Mutating a minibinder against a bacterial glyoxalase

The surface that this binder covered on its target, a bacterial glyoxalase, was a stretch of beta strands and neighbouring loops bearing aromatic, aliphatic and acidic side chains. All structures and binding effects described here came from computation rather than experiment.

Target sequence: MKVQDSYPVVVTNKLAECRDFYTRQLGFQVVFEASWFVYMASGGDHPFGIAFMTSNHPSQPPGPEAFNGKGMFLTLQVTDAAVEFEQLKKAGVSIAYSLKDEPWGQRRFGILDPAGMWVDVVQQIEPVPGFWDQYTSQ

Starting minibinder, 91 residues: DDEDFRFFLLALAFARRLHRILVERGAVLKAVKIEKDEDGRWVETFEAFKDGKPVARFIVTEDDVYLEPLGDPELVEVIEKVVEEFKKELR

In silico complex, binder last:
């Protein structure tokens, strides 16, 4: 299979809320919009596209379930996670996981979007020295 | 409506294609609004920007695309080529 393009589609009853959240808080841009569907792209050098659509629209794949928040999350890699954390906190965005330096090499925090999707905001940092040694064969 | 859905599929594909081309050249595409005209047909308005400055505005209808150049003539030429290819798909 030679894929020419791809983007996830999240089925939700919170379409307008998701559009506003991603544009106002996360700096995404609406590239295409309809009354039942919105496609947005992230800013920066490598734009990521994500779409949201209302539940029960006849164009969605079989299985009309709205996204339930389980088994998937979105990772947004950023230059400075601490700056993003303080800006989102000040803006009143609910923090699901407080900013932390993880031993595997990420400074990160988590938020929930209006559809219930976990969004992990990540800055690459150095791992704790030796952390990965425990995962090599001896 | 089949006609409305066909338009959305074509317009979505056009918007995503143009956005990729613009991003490669340091520009962005924004959907401004979608509405129905007096005949009940869908119309979507787009704007393209580079360095915070407008490059073009264009209106995509079920039959045609109306392009207003606003700046950056080399980038407008790129946009015009994509628009002409898309117009062939509209009929």
């Amino acid at each position: 299979m030679k894929v020419q393009d791809s983007y996830p589609v999240v089925v939700t009853n919170k379409l307008a809320e998701c559009r506003d959240f991603y544009t106002r808080q996360l700096g995404f841009q609406v590239v295409f919009e309809a009354s039942w569907f919105v496609y947005m792209a992230s800013g920066g050098d490598h734009p990521f596209g994500i779409a949201f659509m209302t539940s029960n629209h006849p164009s969605q794949p079989p299985g009309p379930e709205a996204f339930n928040g389980k088994g998937m999350f979105l990772t947004l890699q950023v230059t400075d996670a601490a700056v993003e954390f303080e800006q989102l906190k000040k803006a009143g965005v609910s923090i699901a996981y407080s900013l932390k330096d993880e031993p595997w090499g990420q400074r990160r925090f988590g938020i929930l979007d209006p559809a219930g999707m976990w969004v992990d905001v990540v800055q690459q940092i150095e791992p704790v020295p030796g952390f990965w040694d425990q995962y090599t064969s001896q | 409506d089949d006609e409305d859905f066909r338009f959305f599929l074509l317009a979505l594909a056009f918007a995503r294609r143009l956005h990729r081309i613009l991003v490669e050249r340091g520009a962005v595409l924004k959907a401004v609004k979608i509405e129905k005209d007096e005949d009940g047909r869908w119309v979507e308005t787009f704007e393209a920007f580079k360095d915070g400055k407008p490059v073009a505005r264009f209106i995509v209808t079920e039959d045609d695309v109306y392009l207003e150049p606003l700046g950056d003539p080399e980038l407008v030429e790129v946009i015009e080529k994509v628009v002409e290819e898309f117009k062939k798909e509209l009929r």

Each mutation was made in the parent sequence, meaning the best design so far, and compared with it. The first trial put serine in place of Leu12, which lay in the binder's first helix against the target's Phe32, Phe37 and Tyr39. The variant ranked far worse and could not be placed reliably on the target. A small polar side chain probably left this aromatic patch unfilled.

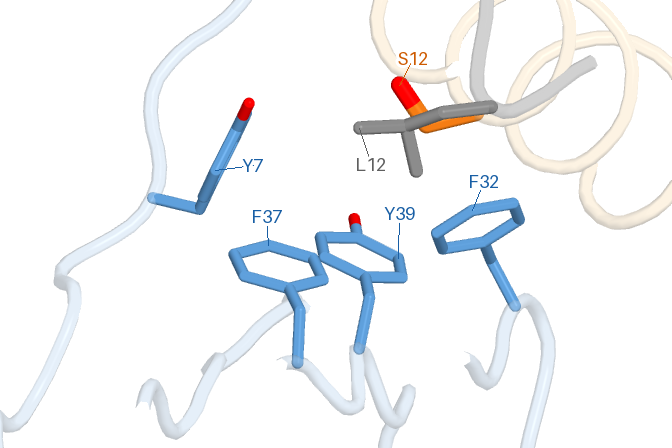
Serine (new, orange) in place of binder Leu12 (old, gray), with target Tyr7, Phe32, Phe37 and Tyr39 in blue. These views use one predicted model apiece and draw its polar contacts as dashes; the discussion ignores those that don't recur across predictions.

Next came proline in place of Arg20, a helix residue that formed a salt bridge with target Asp5. It scored below the parent sequence, with no dependable binding geometry. Proline cannot supply the charge and may also have distorted the helix.

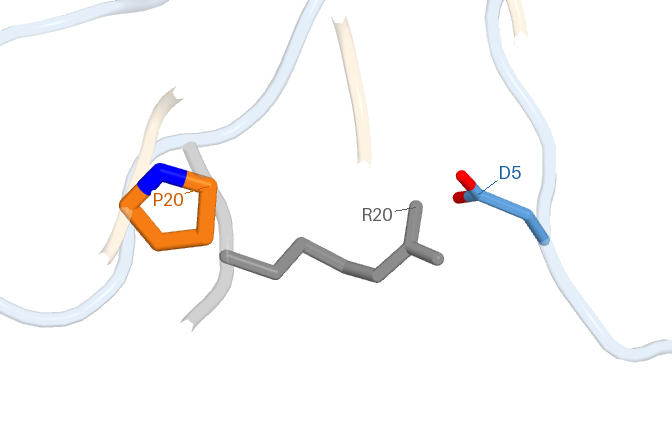
Proline in place of binder Arg20, with target Asp5.

In the binder's first strand, isoleucine went in place of Ala31, which touched target Phe32 and shared a backbone hydrogen bond with target Val30. This was computed to be unfavorable, and the complex became uncertain. Extra bulk may have held the paired strands apart.

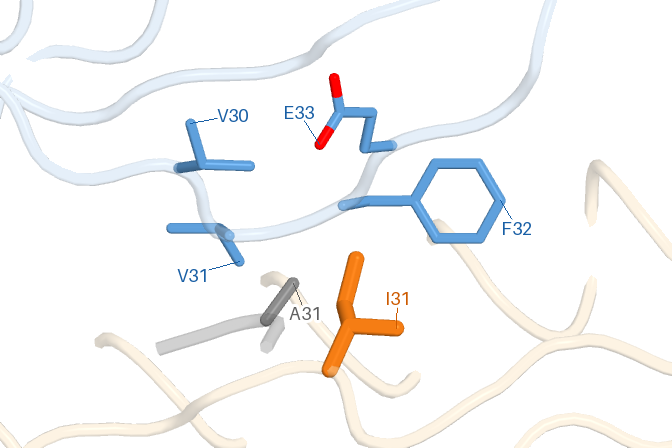
Isoleucine in place of binder Ala31, with target Val30 through Glu33.

Aspartate in place of Phe46 changed a second-strand residue that only grazed target Val31. The design ranked worse and had no clear placement. So marginal a contact explained little, though the charge may have disturbed the binder's own packing.

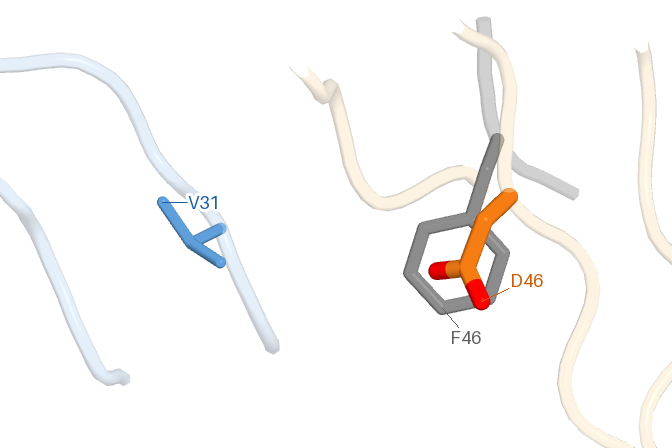
Aspartate in place of binder Phe46, with target Val31.

Back on the helix, isoleucine was tried in place of Phe8, which rested on the target's Phe32, Ala34 and Trp36. It scored below the parent sequence, leaving the interface unresolved. A branched side chain was perhaps a poor substitute for a flat ring among aromatic neighbours.

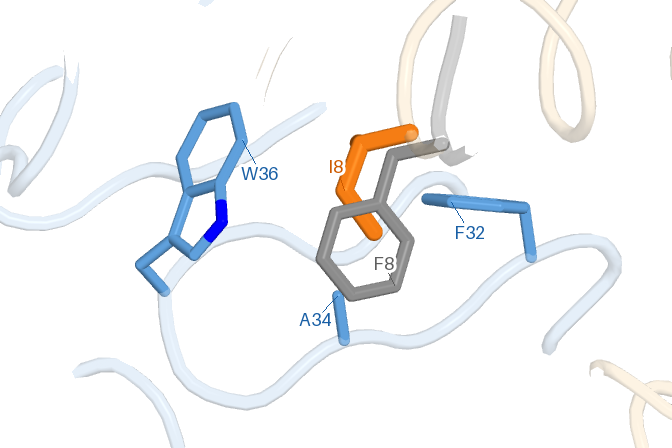
Isoleucine in place of binder Phe8, with target Phe32, Ala34 and Trp36.

Valine in place of Ala11 enlarged a helix residue that met target Phe32. The mutation was computed to be strongly unfavorable, and no convincing complex emerged. There was probably little room between helix and ring for more than a methyl group.

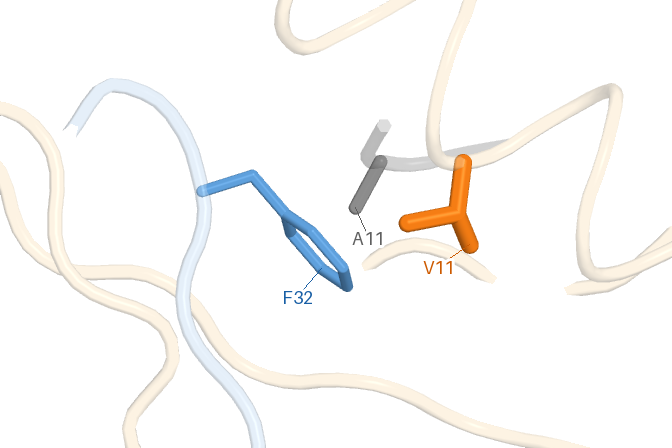
Valine in place of binder Ala11, with target Phe32.

Farther along the helix, phenylalanine went in place of His19, which contacted the target's Val31 and Pro47. This ranked worse. The variant's position on the target was too uncertain to show why.

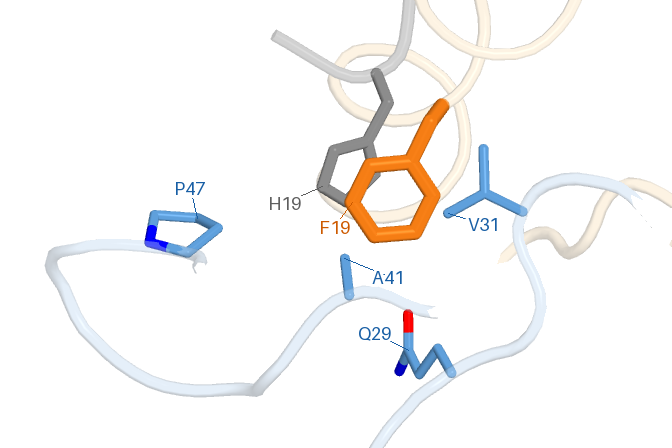
Phenylalanine in place of binder His19, with target Gln29, Val31, Ala41 and Pro47.

Methionine in place of Phe8 offered a flexible chain where the ring had met the target's Phe32, Ala34 and Trp36. The result scored below the parent sequence and lacked a trustworthy pose. As with isoleucine, hydrophobicity alone seemed insufficient.

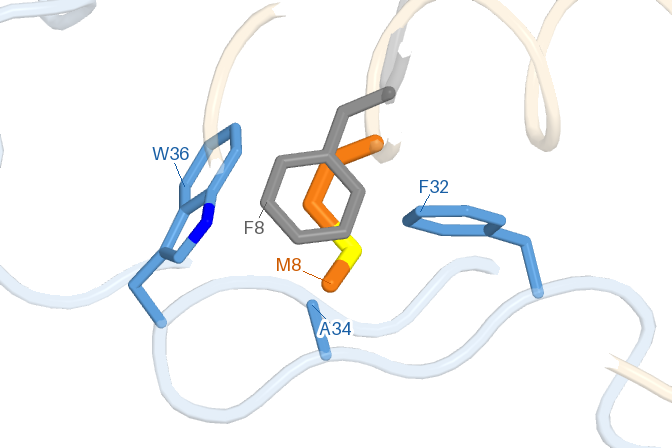
Methionine in place of binder Phe8, with target Phe32, Ala34 and Trp36.

The next trial put phenylalanine in place of Ile34, a first-strand residue lying against the target's Ala34. It ranked better and became the parent sequence. The ring spanned target Glu33, Ala34 and Ser35, while binder Lys30 gained contact with target Gln29, and binder Trp42 with target Ala34. Broader coverage of the target strand was the likely benefit.

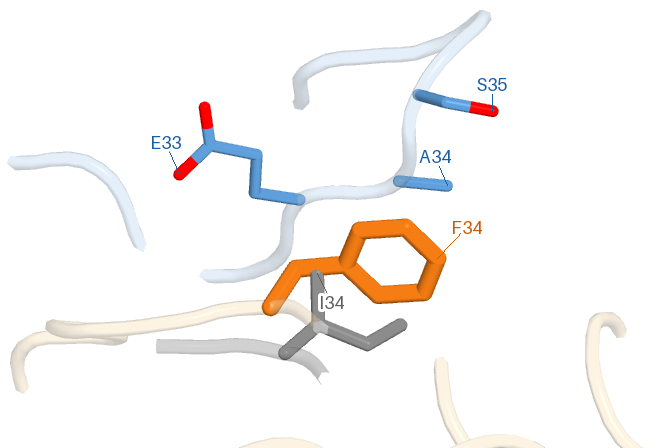
Phenylalanine in place of binder Ile34, with target Glu33, Ala34 and Ser35.

On this background, phenylalanine was again tried in place of His19, the helix residue by target Val31 and Pro47. It scored far below the parent sequence. Although the ring reached the target's Gln29, Val31, Ala41 and Pro47, the binder lost the new Lys30 and Trp42 contacts and that of Phe34 with target Ser35. The larger ring may have shifted the binder, trading distant packing for local packing.

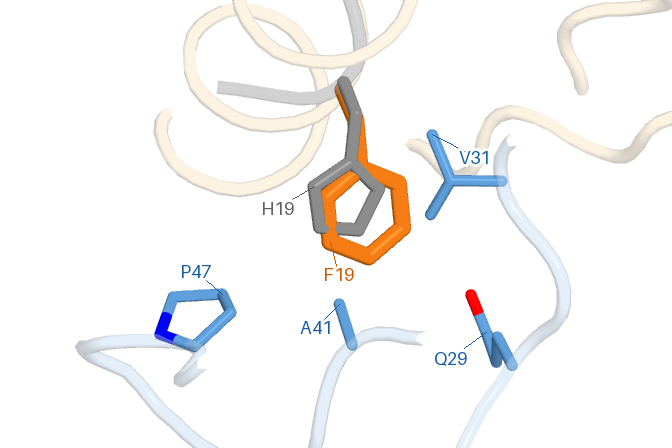
Phenylalanine in place of binder His19, with target Gln29, Val31, Ala41 and Pro47.

Methionine in place of Ala15 lengthened a helix side chain that sat against the target's Val31 and Phe32. The variant ranked far worse, with no reliable docking. This closely fitted spot probably could not hold a long side chain.

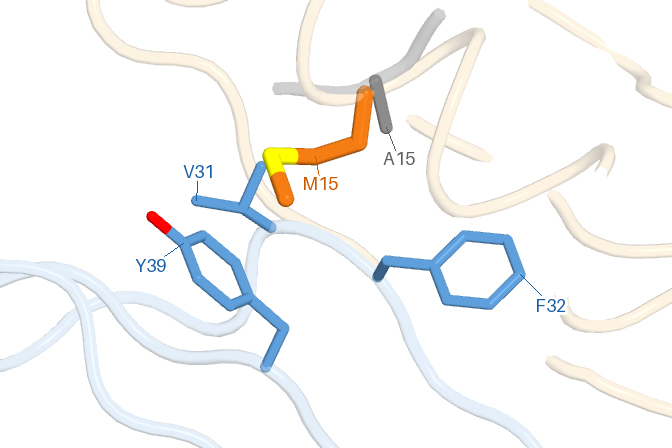
Methionine in place of binder Ala15, laid onto the earlier design's pose, with target Val31, Phe32 and Tyr39.

Tyrosine in place of Phe34 added a hydroxyl to the ring covering target Glu33, Ala34 and Ser35. It ranked about the same, so phenylalanine stayed. Tyrosine still met target Ala34 and Ser35, though not Glu33, suggesting that the ring mattered and the hydroxyl added little.

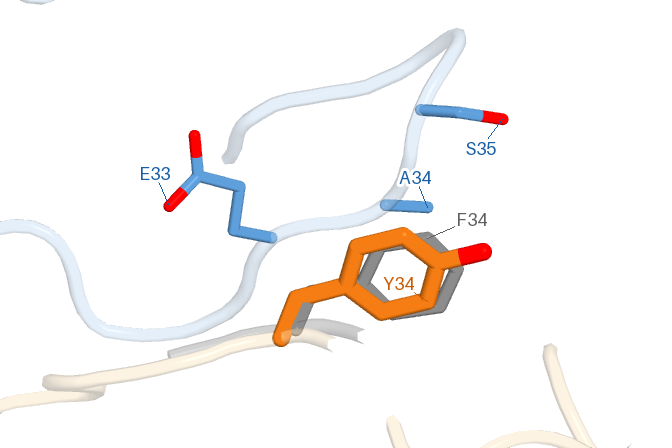
Tyrosine in place of binder Phe34, with target Glu33, Ala34 and Ser35.

Leucine then went in place of Arg16, a helix residue that formed a salt bridge with target Asp5, lay against target Tyr7 and Tyr39, and hydrogen-bonded to the latter. This was computed to be unfavorable. Leucine still touched the tyrosines but made neither polar bond. Binder Phe8 gained contact with target Ala34, while binder Leu12, Ala15 and His19 parted from target Tyr39, Val31 and Pro47, respectively. Arginine's charged tip probably helped seat the whole helix.

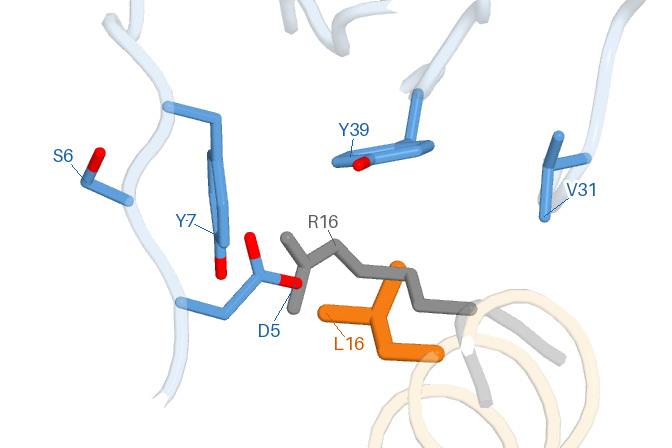
Leucine in place of binder Arg16, with target Asp5, Tyr7 and Tyr39.

Asparagine in place of Leu12 put an amide where leucine had met the target's Phe32, Phe37 and Tyr39. The design scored far below the parent sequence and found no well-defined pose. Since asparagine is close to leucine in size, this result and the serine one pointed to a need for nonpolar surface.

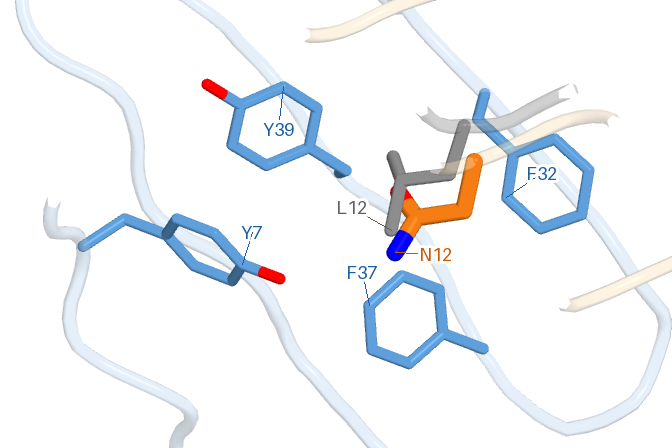
Asparagine in place of binder Leu12, with target Tyr7, Phe32, Phe37 and Tyr39.

In the second strand, valine went in place of Trp42, which touched the target's Phe32 and Ala34. The ranking was essentially unchanged, and tryptophan was kept. Valine made no lasting contact with the target, so the tryptophan's contacts apparently contributed little.

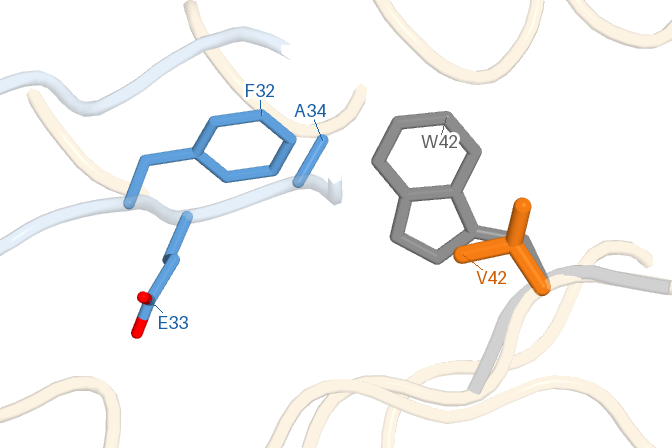
Valine in place of binder Trp42, with target Phe32, Glu33 and Ala34.

Methionine was tried again in place of Phe8, whose ring now lay among target Phe32, Trp36 and Phe37. It ranked far worse. Methionine reached Phe32 and Trp36 but missed Phe37, and binder Lys30 and Trp42 lost touch with target Gln29 and Ala34, respectively. Every substitution here was consistent with a preference for a broad, rigid ring.

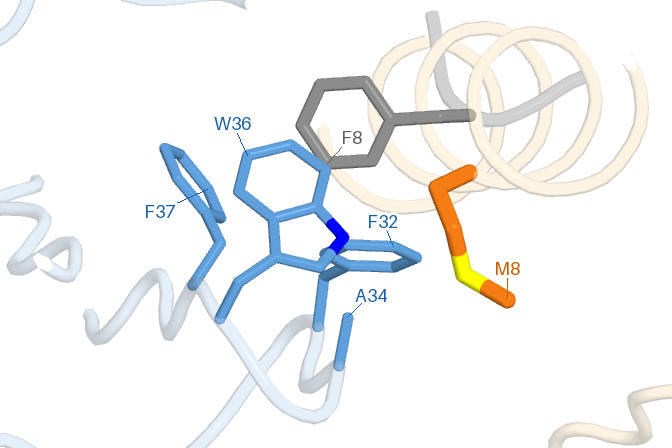
Methionine in place of binder Phe8, with target Phe32, Ala34, Trp36 and Phe37.

Lysine in place of Ala11 brought a long, charged side chain to the helix position facing target Phe32. Computed to be strongly unfavorable, it yielded no credible arrangement of the two proteins. Crowding would explain both this and the valine result, with charge burial a possible added cost.

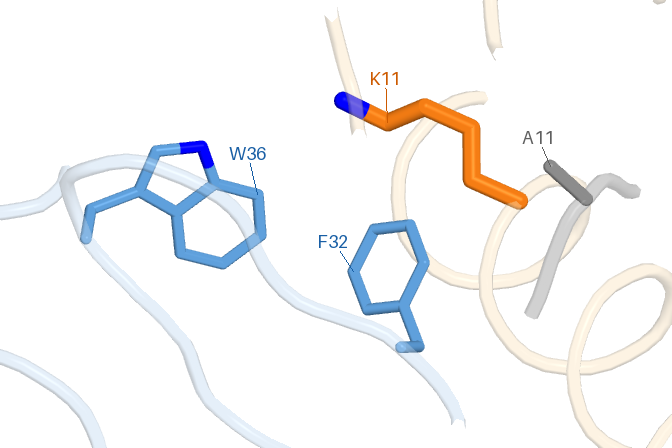
Lysine in place of binder Ala11, with target Phe32 and Trp36.

Tyrosine went in place of Glu44, a second-strand residue that touched target Phe32 and Glu33 and hydrogen-bonded to the latter's backbone. It scored above the parent sequence and was carried forward. Tyrosine lay against target Phe32 without that hydrogen bond, and binder Phe46 joined it there. Binder His19, Lys30 and Ala31 lost contact with target Pro47, Gln29 and Val31, respectively. Surrounding Phe32 with aromatic rings apparently outweighed these losses.

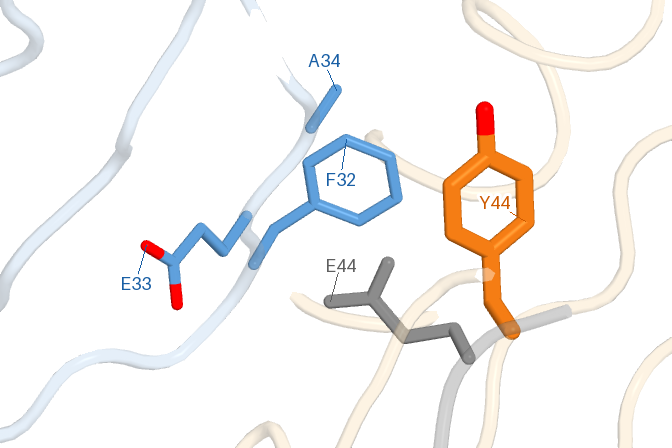
Tyrosine in place of binder Glu44, with target Phe32, Glu33 and Ala34.

Leucine in place of Phe46 changed the neighbouring strand residue, now resting on target Phe32. This ranked far worse. Leucine had no persistent target contact. Binder Ala31 gained packing with target Val31, binder Tyr44 a hydrogen bond to that valine's backbone, and binder Phe34 contact with target Phe32. However, binder Phe5, Ala15 and Arg20 lost their links to target Trp36, Phe32 and Asp5, respectively. Together with the aspartate result, this suggested that the ring supported the fit of both helix and sheet.

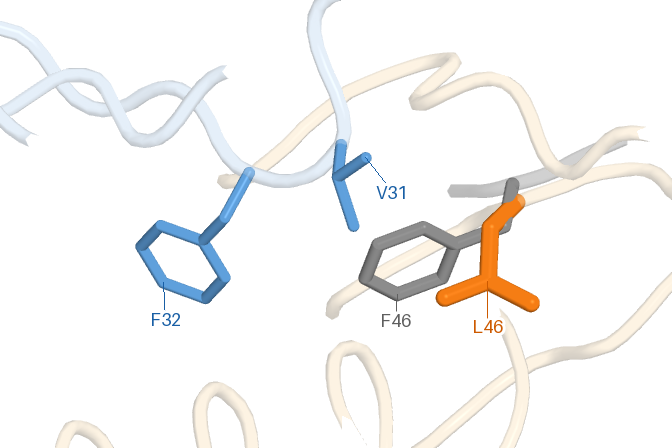
Leucine in place of binder Phe46, with target Val31 and Phe32.

The best design overall carried phenylalanine in place of Ile34 and tyrosine in place of Glu44. It ranked far better than the start, and its interface was predicted with confidence.

Final sequence: DDEDFRFFLLALAFARRLHRILVERGAVLKAVKFEKDEDGRWVYTFEAFKDGKPVARFIVTEDDVYLEPLGDPELVEVIEKVVEEFKKELR

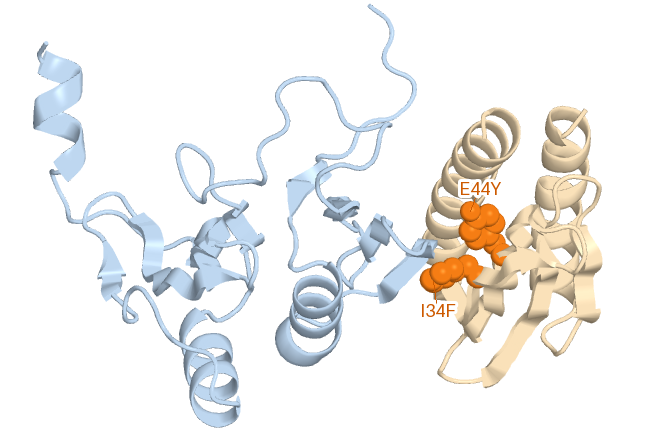
The final complex, with the target pale blue, the binder pale orange and the side chains changed from the start as orange spheres.

The predictions favored a binder that enclosed the target's Phe32 and covered the aromatic residues around it. On the binder's helix, that meant a ring at Phe8, a nonpolar side chain at Leu12, and small ones at Ala11 and Ala15, with Arg16 and Arg20 offering positive charge to target Asp5. On the binder's strands, it meant a small Ala31 where the backbones paired, phenylalanine or tyrosine at position 34, and rings at Tyr44 and Phe46, whereas position 42 tolerated a smaller residue. The changes to avoid in the binder, by these predictions, were added bulk at positions 11, 15 and 31, polarity at 12, phenylalanine in place of His19, leucine at 16 or proline at 20, and loss of the ring at 8 or 46.